# Designing an antibody Fv against a YCII-related protein

The target is a bacterial YCII-related domain-containing protein.

Target sequence: MYILNISYSQAPAAVQPYIPSHGAWVKQHIDDGSFLFAGPKKSGLGGMILASAMPKPALLALLAGDSYVQADVADYQIAEFDCKIAARTLESLLSAA

The site combines a hydrophobic patch (L60, L63, V69, Y76), the acidic residues D72 and D75, and a strand and loop running from S7 to A11.

Starting design: VH: QVQLQESGPGLVKPSETLSLTCTVSGFSDDLNRVHWVRQAPGKGLEWLGVIHLGVYTKYNTPFTSRLTISVDTSKNQFSLKLSSVTAADTAVYYCARPSPGGRVHWGQGTLVTVSS VL: EIVLTQSPDFQSVTPKEKVTITCRASQSVGKSLHWYQQKPDQSPKLLIKHASELMSGIPSRFSGSGSGTDFTLTINSLEAEDAATYYCQQTNSFPRTFGQGTKLEIK

Binder residues are marked VH or VL, and numbering is sequential along each chain. All structures and outcomes come from comparing computed models, and none is measured. Each candidate is made from, and judged against, the best design so far.

## Candidate 1: VH L53F

Q: What happens when this CDR-H2 leucine becomes aromatic?

A: Computed binding goes up, and the replacement is kept. Like the leucine, VH F53 rests against target L60, L63, V69 and Y76, so its larger ring probably fills the patch more fully. Nearby, VH H52 gains contact with target D72, while VH V55 and Y56 lose some contacts.

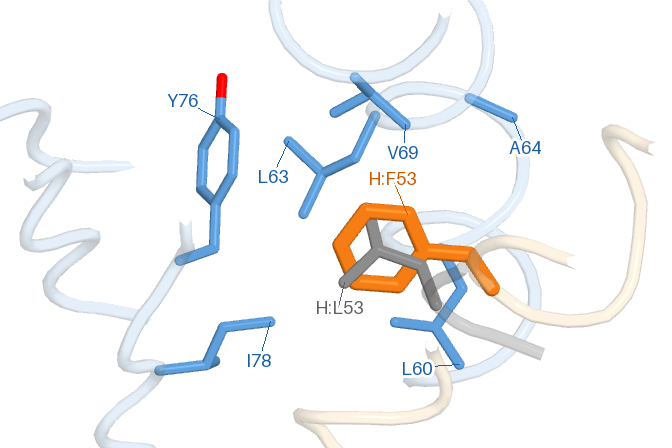
VH L53F, with the old side chain in gray, the new one in orange, and target residues including L60, L63, V69 and Y76 in blue. Throughout, dashed lines are the polar contacts of just the one model drawn; the text follows the consensus of the predictions, so the two can differ.

## Candidate 2: VH D30G/Y56K and VL R96Y

Q: How does the design fare with charges changed in three loops?

A: Predicted binding is weaker, and the set is dropped. VH G30 loses the aspartate's contact with target I78, and VH K56 only grazes target Q70, where tyrosine packs. VL Y96 trades a salt bridge to target D72 for a hydrogen bond and packing. No single replacement can be blamed.

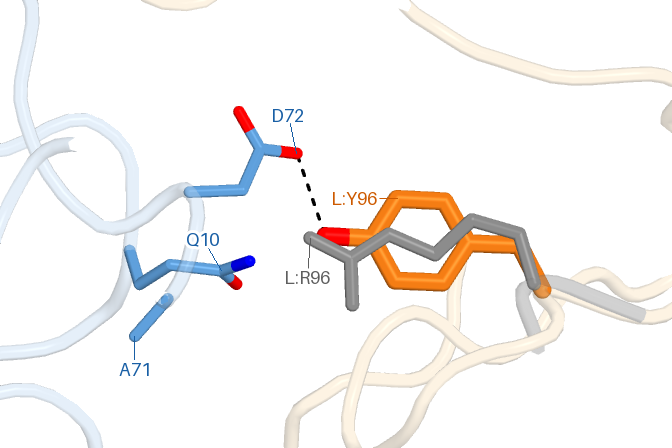
VL R96Y beside target Q10, A71 and D72.

## Candidate 3: VL K31S

Q: Does it matter if this CDR-L1 lysine becomes serine?

A: Computed binding is about the same, so the lysine stays. It has no lasting contact with the target, and serine merely brushes target A11, as suits a peripheral position.

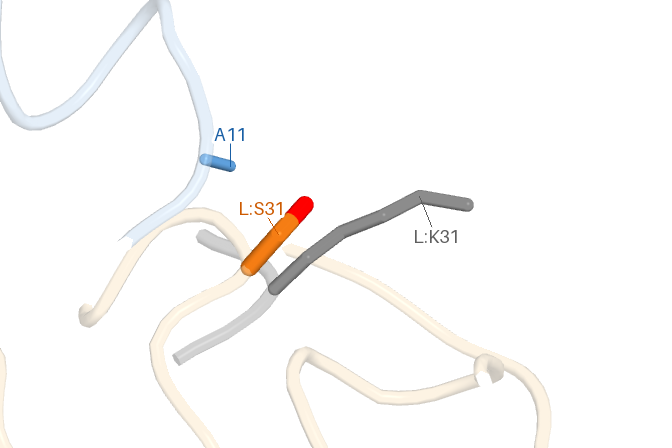
VL K31S near target A11.

## Candidate 4: VH D30S and VL K31S/R96W

Q: What if that serine comes with another in CDR-H1 and a tryptophan in CDR-L3?

A: This candidate is expected to be a stronger binder, and all three replacements are carried forward. VL W96 packs against target D72 in place of the salt bridge. Hydrogen bonds appear from VH H35 to target D72 and from VH R33 to target S9, perhaps outweighing lost packing on target I78 and Q77. VL K31S alone changes little, but the other replacements cannot be separated.

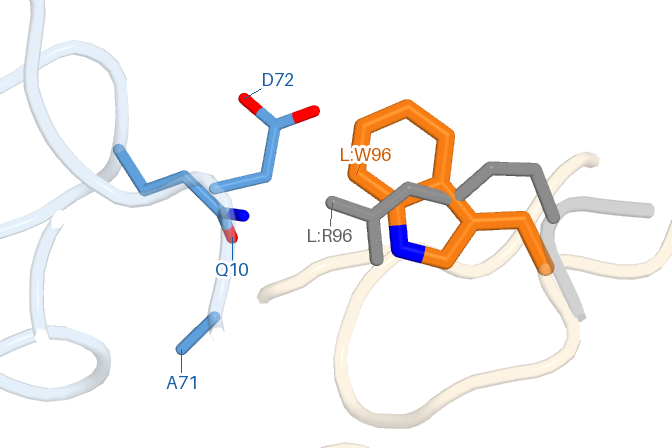
VL R96W beside target Q10, A71 and D72.

## Candidate 5: VH H52R

Q: What does arginine do in place of this CDR-H2 histidine?

A: It is strongly disfavored by the calculation and is discarded. VH H52 hydrogen-bonds to the backbone of target V69 and lies against V69 and D72. Arginine may be too long for that space, but it yields no reliable model of the complex to inspect.

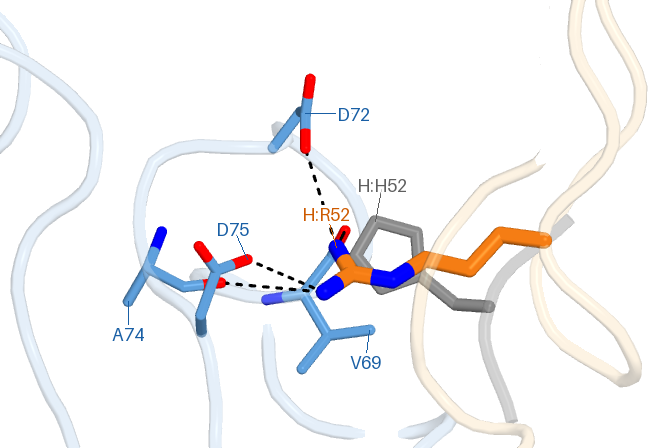
VH H52R with target V69, D72, A74 and D75.

## Candidate 6: VH N32L

Q: How does leucine compare with asparagine here in CDR-H1?

A: Computed binding goes down, so asparagine remains. VH N32 touches target Y76 and hydrogen-bonds to its backbone. Leucine is similar in size but makes no stable contact, probably because it lacks the amide.

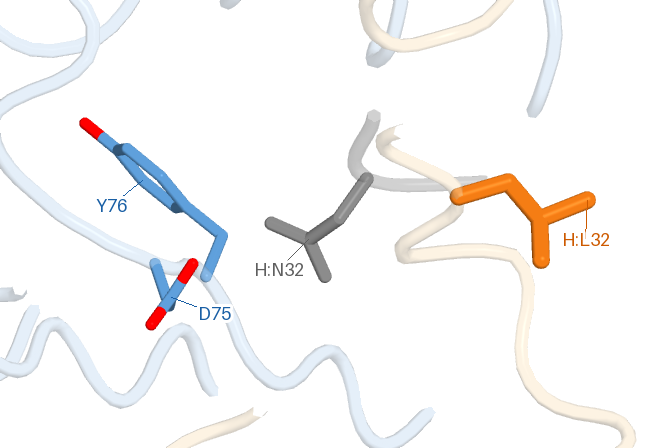
VH N32L near target D75 and Y76.

## Candidate 7: VL W96N

Q: What follows when the CDR-L3 tryptophan becomes small and polar?

A: Predicted binding is much weaker, and tryptophan is retained. Asparagine loses the packing against target D72, and the hydrogen bond from VH H35 to that residue disappears, although other contacts form. The bulky ring may hold the aspartate in position for its partners.

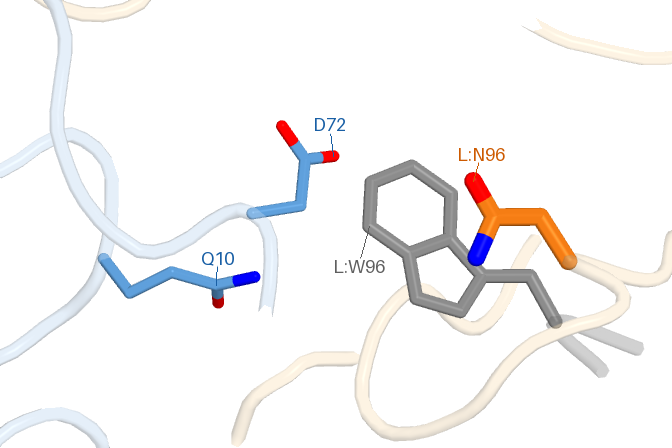
VL W96N beside target Q10 and D72.

## Candidate 8: VH Y56N

Q: What is the effect of asparagine in place of this CDR-H2 tyrosine?

A: It is expected to hurt greatly and is rejected. The ring of VH Y56 lies against target Q70. Losing that broad surface is a plausible cause, though the new complex is too uncertain to interpret.

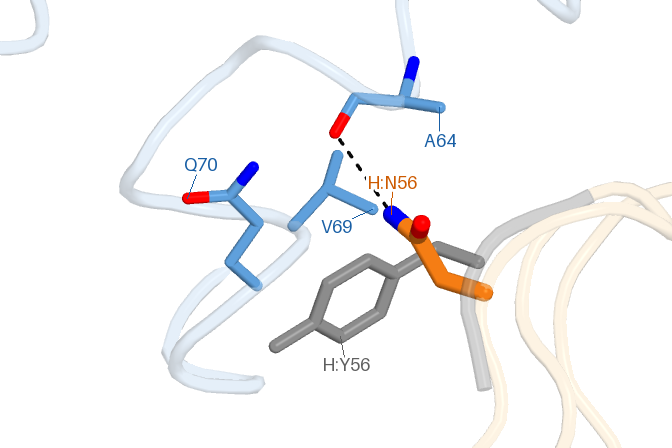
VH Y56N with target A64, V69 and Q70.

## Candidate 9: VH F53L

Q: What happens if the original leucine returns to CDR-H2?

A: The candidate is expected to be a weaker binder, so phenylalanine stays. Leucine still meets target L63, V69 and Y76 but no longer reaches L60, consistent with a looser fit in the patch.

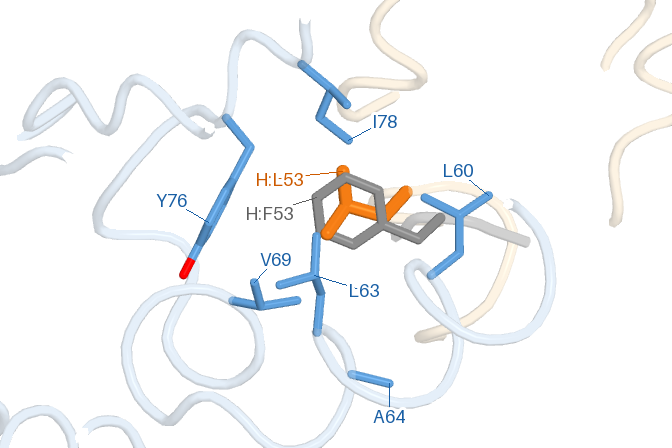
VH F53L among target L60, L63, V69 and Y76.

## Candidate 10: VH R33N

Q: How does a neutral amide fare in place of this CDR-H1 arginine?

A: The calculation disfavors it, and it is not kept. VH R33 forms salt bridges with target D72 and D75 and hydrogen-bonds to target S9 and the A74 backbone. Of these partners, asparagine reaches only D72, suggesting that both length and charge matter.

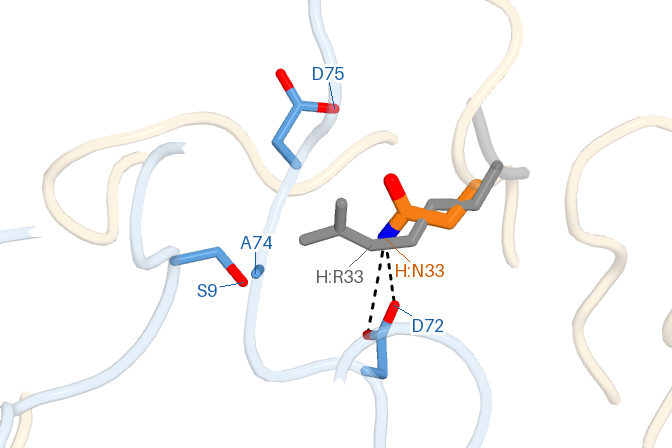
VH R33N with target S9, D72, A74 and D75.

## Candidate 11: VH L31I

Q: Does the branching of this CDR-H1 side chain matter?

A: Predicted binding is essentially unchanged, and leucine stays. VH L31 only skims target L60, so there seems little to lose when isoleucine falls out of contact.

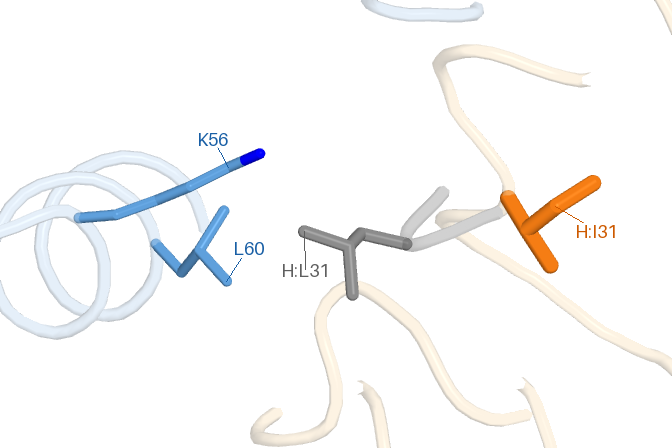
VH L31I near target K56 and L60.

## Candidate 12: VL H50A

Q: What comes of trimming this CDR-L2 histidine to alanine?

A: Computed binding goes up sharply, and this becomes the best design so far. Histidine packs against target Q10 and A11 and hydrogen-bonds to the A11 backbone, whereas alanine hardly reaches A11. Elsewhere, VH H52 gains a hydrogen bond to target D72, and VH V55 leaves target A64. These contacts do not explain so large a gain. The histidine may crowd the target loop or be costly to bury.

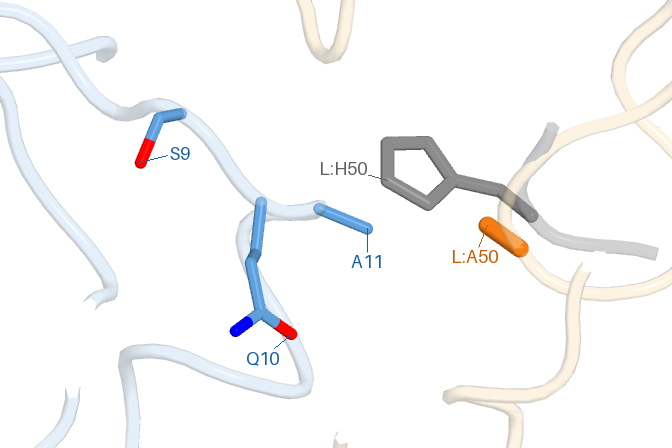
VL H50A beside target S9, Q10 and A11.

## Candidate 13: VH F53L

Q: With VL A50 in place, how does leucine compare with phenylalanine?

A: Predicted binding is far weaker, and phenylalanine again stays. This time both side chains touch target L60, L63, V69 and Y76, so reaching L60 cannot be the whole explanation. VH V55 and Y56 gain contacts, while VH H52 loses its packing against target D72. The ring probably offers a closer fit to the same partners.

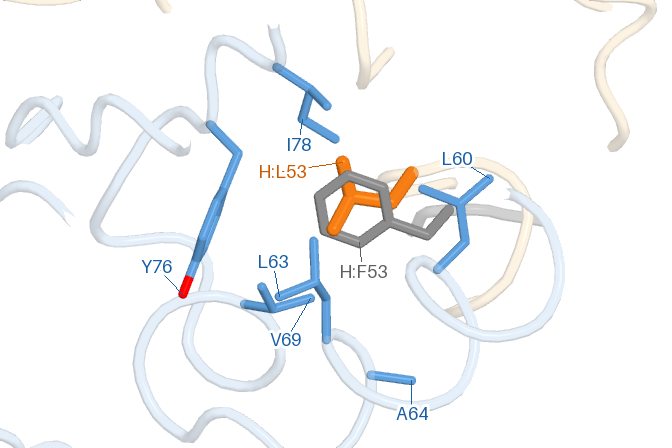
VH F53L with target L60, L63, V69 and Y76.

## Candidate 14: VH R97K

Q: What happens when lysine supplies this positive charge in CDR-H3?

A: Computed binding drops steeply, so arginine is retained. The salt bridge from VH R97 to target D75 vanishes, and lysine finds no steady partner on the target. Arginine's longer reach and flat guanidinium group appear to matter beyond charge alone.

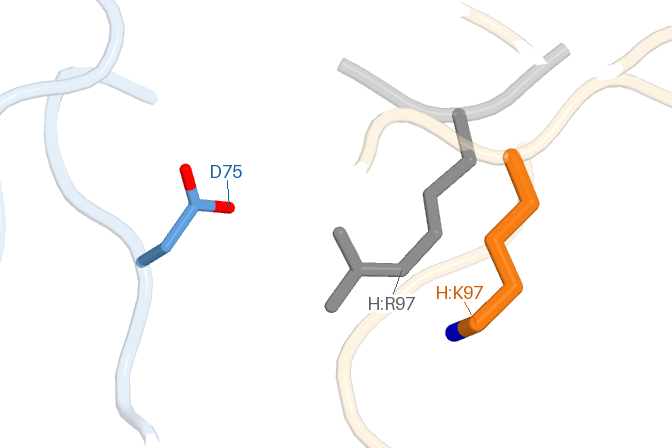
VH R97K near target D75.

## Candidate 15: VH L31F

Q: What does an aromatic ring do at this CDR-H1 position?

A: Computed binding holds roughly level, and the replacement is not adopted. Phenylalanine settles against target K56 and L60, where leucine makes only a glancing contact with L60, and VH N32 gains a hydrogen bond to target D75. Added contacts need not mean stronger predicted binding.

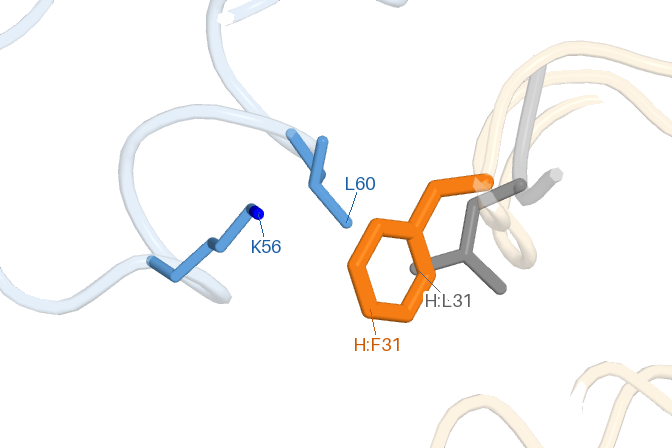
VH L31F near target K56 and L60.

## Candidate 16: VH S28R/N32Y/Y56R

Q: How do two arginines and a tyrosine fare across CDR-H1 and CDR-H2?

A: Together they are expected to hurt badly, and none is kept. VH R28 loses serine's faint contact with target Q77. VH Y32 gives up the backbone hydrogen bond to target Y76, instead bonding to target K56 and touching L60 and I78. VH R56 still meets target Q70 and adds a bond to the A64 backbone, while VH H52 loses its bond to the target V69 backbone. The lost backbone bonds may be responsible, but the replacements are not tested separately.

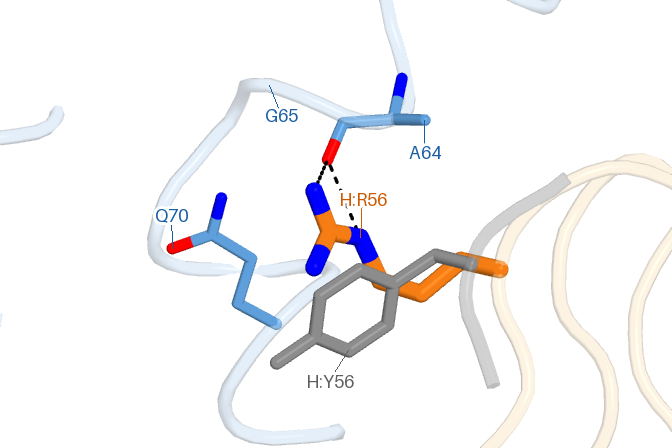
VH Y56R with target A64, G65 and Q70.

## Candidate 17: VH D29E/G101S and VL F94I

Q: What results from changing CDR-H1, CDR-H3 and CDR-L3 while keeping every charge?

A: The candidate is expected to be a much weaker binder and is set aside. VH E29 loses the salt bridge to target K56, and VH S101 loses glycine's backbone-to-backbone hydrogen bond with target Y8. VL I94 only brushes target A71, where phenylalanine packs. VH R97 and P100 also let go of target D75, hinting that CDR-H3 shifts, though any of the replacements could contribute.

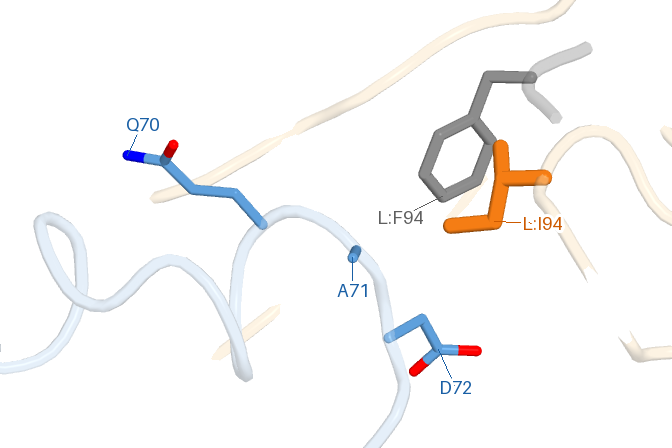
VL F94I beside target Q70, A71 and D72.

## Candidate 18: VH R33K/G101I and VL N92F

Q: What about a CDR-H1 lysine with hydrophobic side chains in CDR-H3 and CDR-L3?

A: The combination is heavily disfavored by the calculation and is dropped. VH K33 keeps the salt bridges to target D72 and D75 but not the hydrogen bonds to S9 and A74. VL F92 loses a marginal contact with target Y18. VH I101 lacks the backbone bond to target Y8, and VH R97 again parts from target D75. Both candidates that replace VH G101 share these last losses, so the loop may need glycine's small size or flexibility, although neither isolates it.

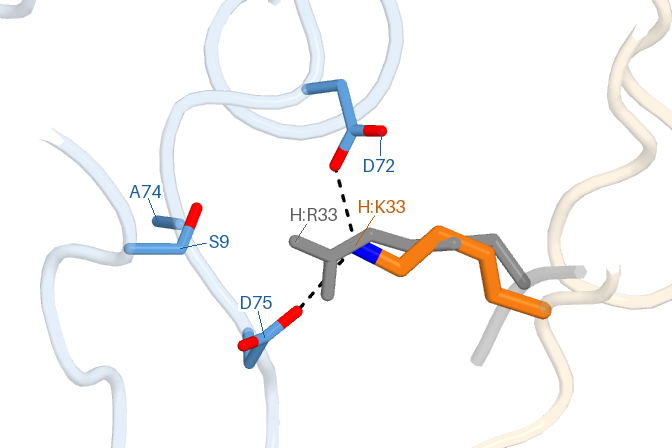
VH R33K with target S9, D72, A74 and D75.

## The final design: VH D30S/L53F and VL K31S/H50A/R96W

Candidate 12 is the best overall, carrying the replacements from candidates 1 and 4 as well as its own. Its predicted binding is far stronger than that of the starting design, and its interface is modelled with confidence.

Final sequence: VH: QVQLQESGPGLVKPSETLSLTCTVSGFSDSLNRVHWVRQAPGKGLEWLGVIHFGVYTKYNTPFTSRLTISVDTSKNQFSLKLSSVTAADTAVYYCARPSPGGRVHWGQGTLVTVSS VL: EIVLTQSPDFQSVTPKEKVTITCRASQSVGSSLHWYQQKPDQSPKLLIKAASELMSGIPSRFSGSGSGTDFTLTINSLEAEDAATYYCQQTNSFPWTFGQGTKLEIK

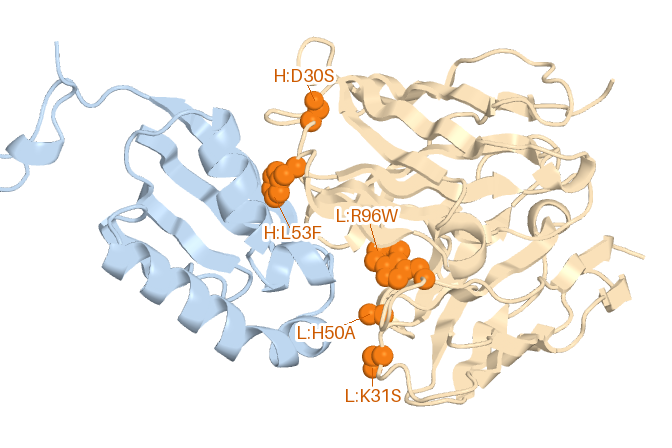
The whole final complex, with the target in pale blue, the binder in pale orange and side chains that differ from the start as orange spheres.

## What this target wants from a binder

On the target's hydrophobic patch, the predictions favor phenylalanine over leucine at VH 53. Beside it, they favor VH H52 bonding to the target V69 backbone, the VH Y56 ring against target Q70, and the VH N32 amide at the target Y76 backbone.

Around target D72 and D75, they favor arginines at VH 33 and 97, together with a bulky tryptophan at VL 96. Facing target Q10 and A11, they prefer a small alanine to histidine at VL 50. Keeping VH D29, VH G101 and VL F94 also looks prudent, though that evidence comes only from combined replacements. VH 31 and VL 31 are indifferent to the replacements tried.

The predictions argue against shrinking the aromatics at VH 53, VH 56 and VL 96, putting arginine at VH 52, disturbing the hydrogen bonds from VH 32, 52 and 101 to the target backbone, or treating lysine as equivalent to arginine at VH 97.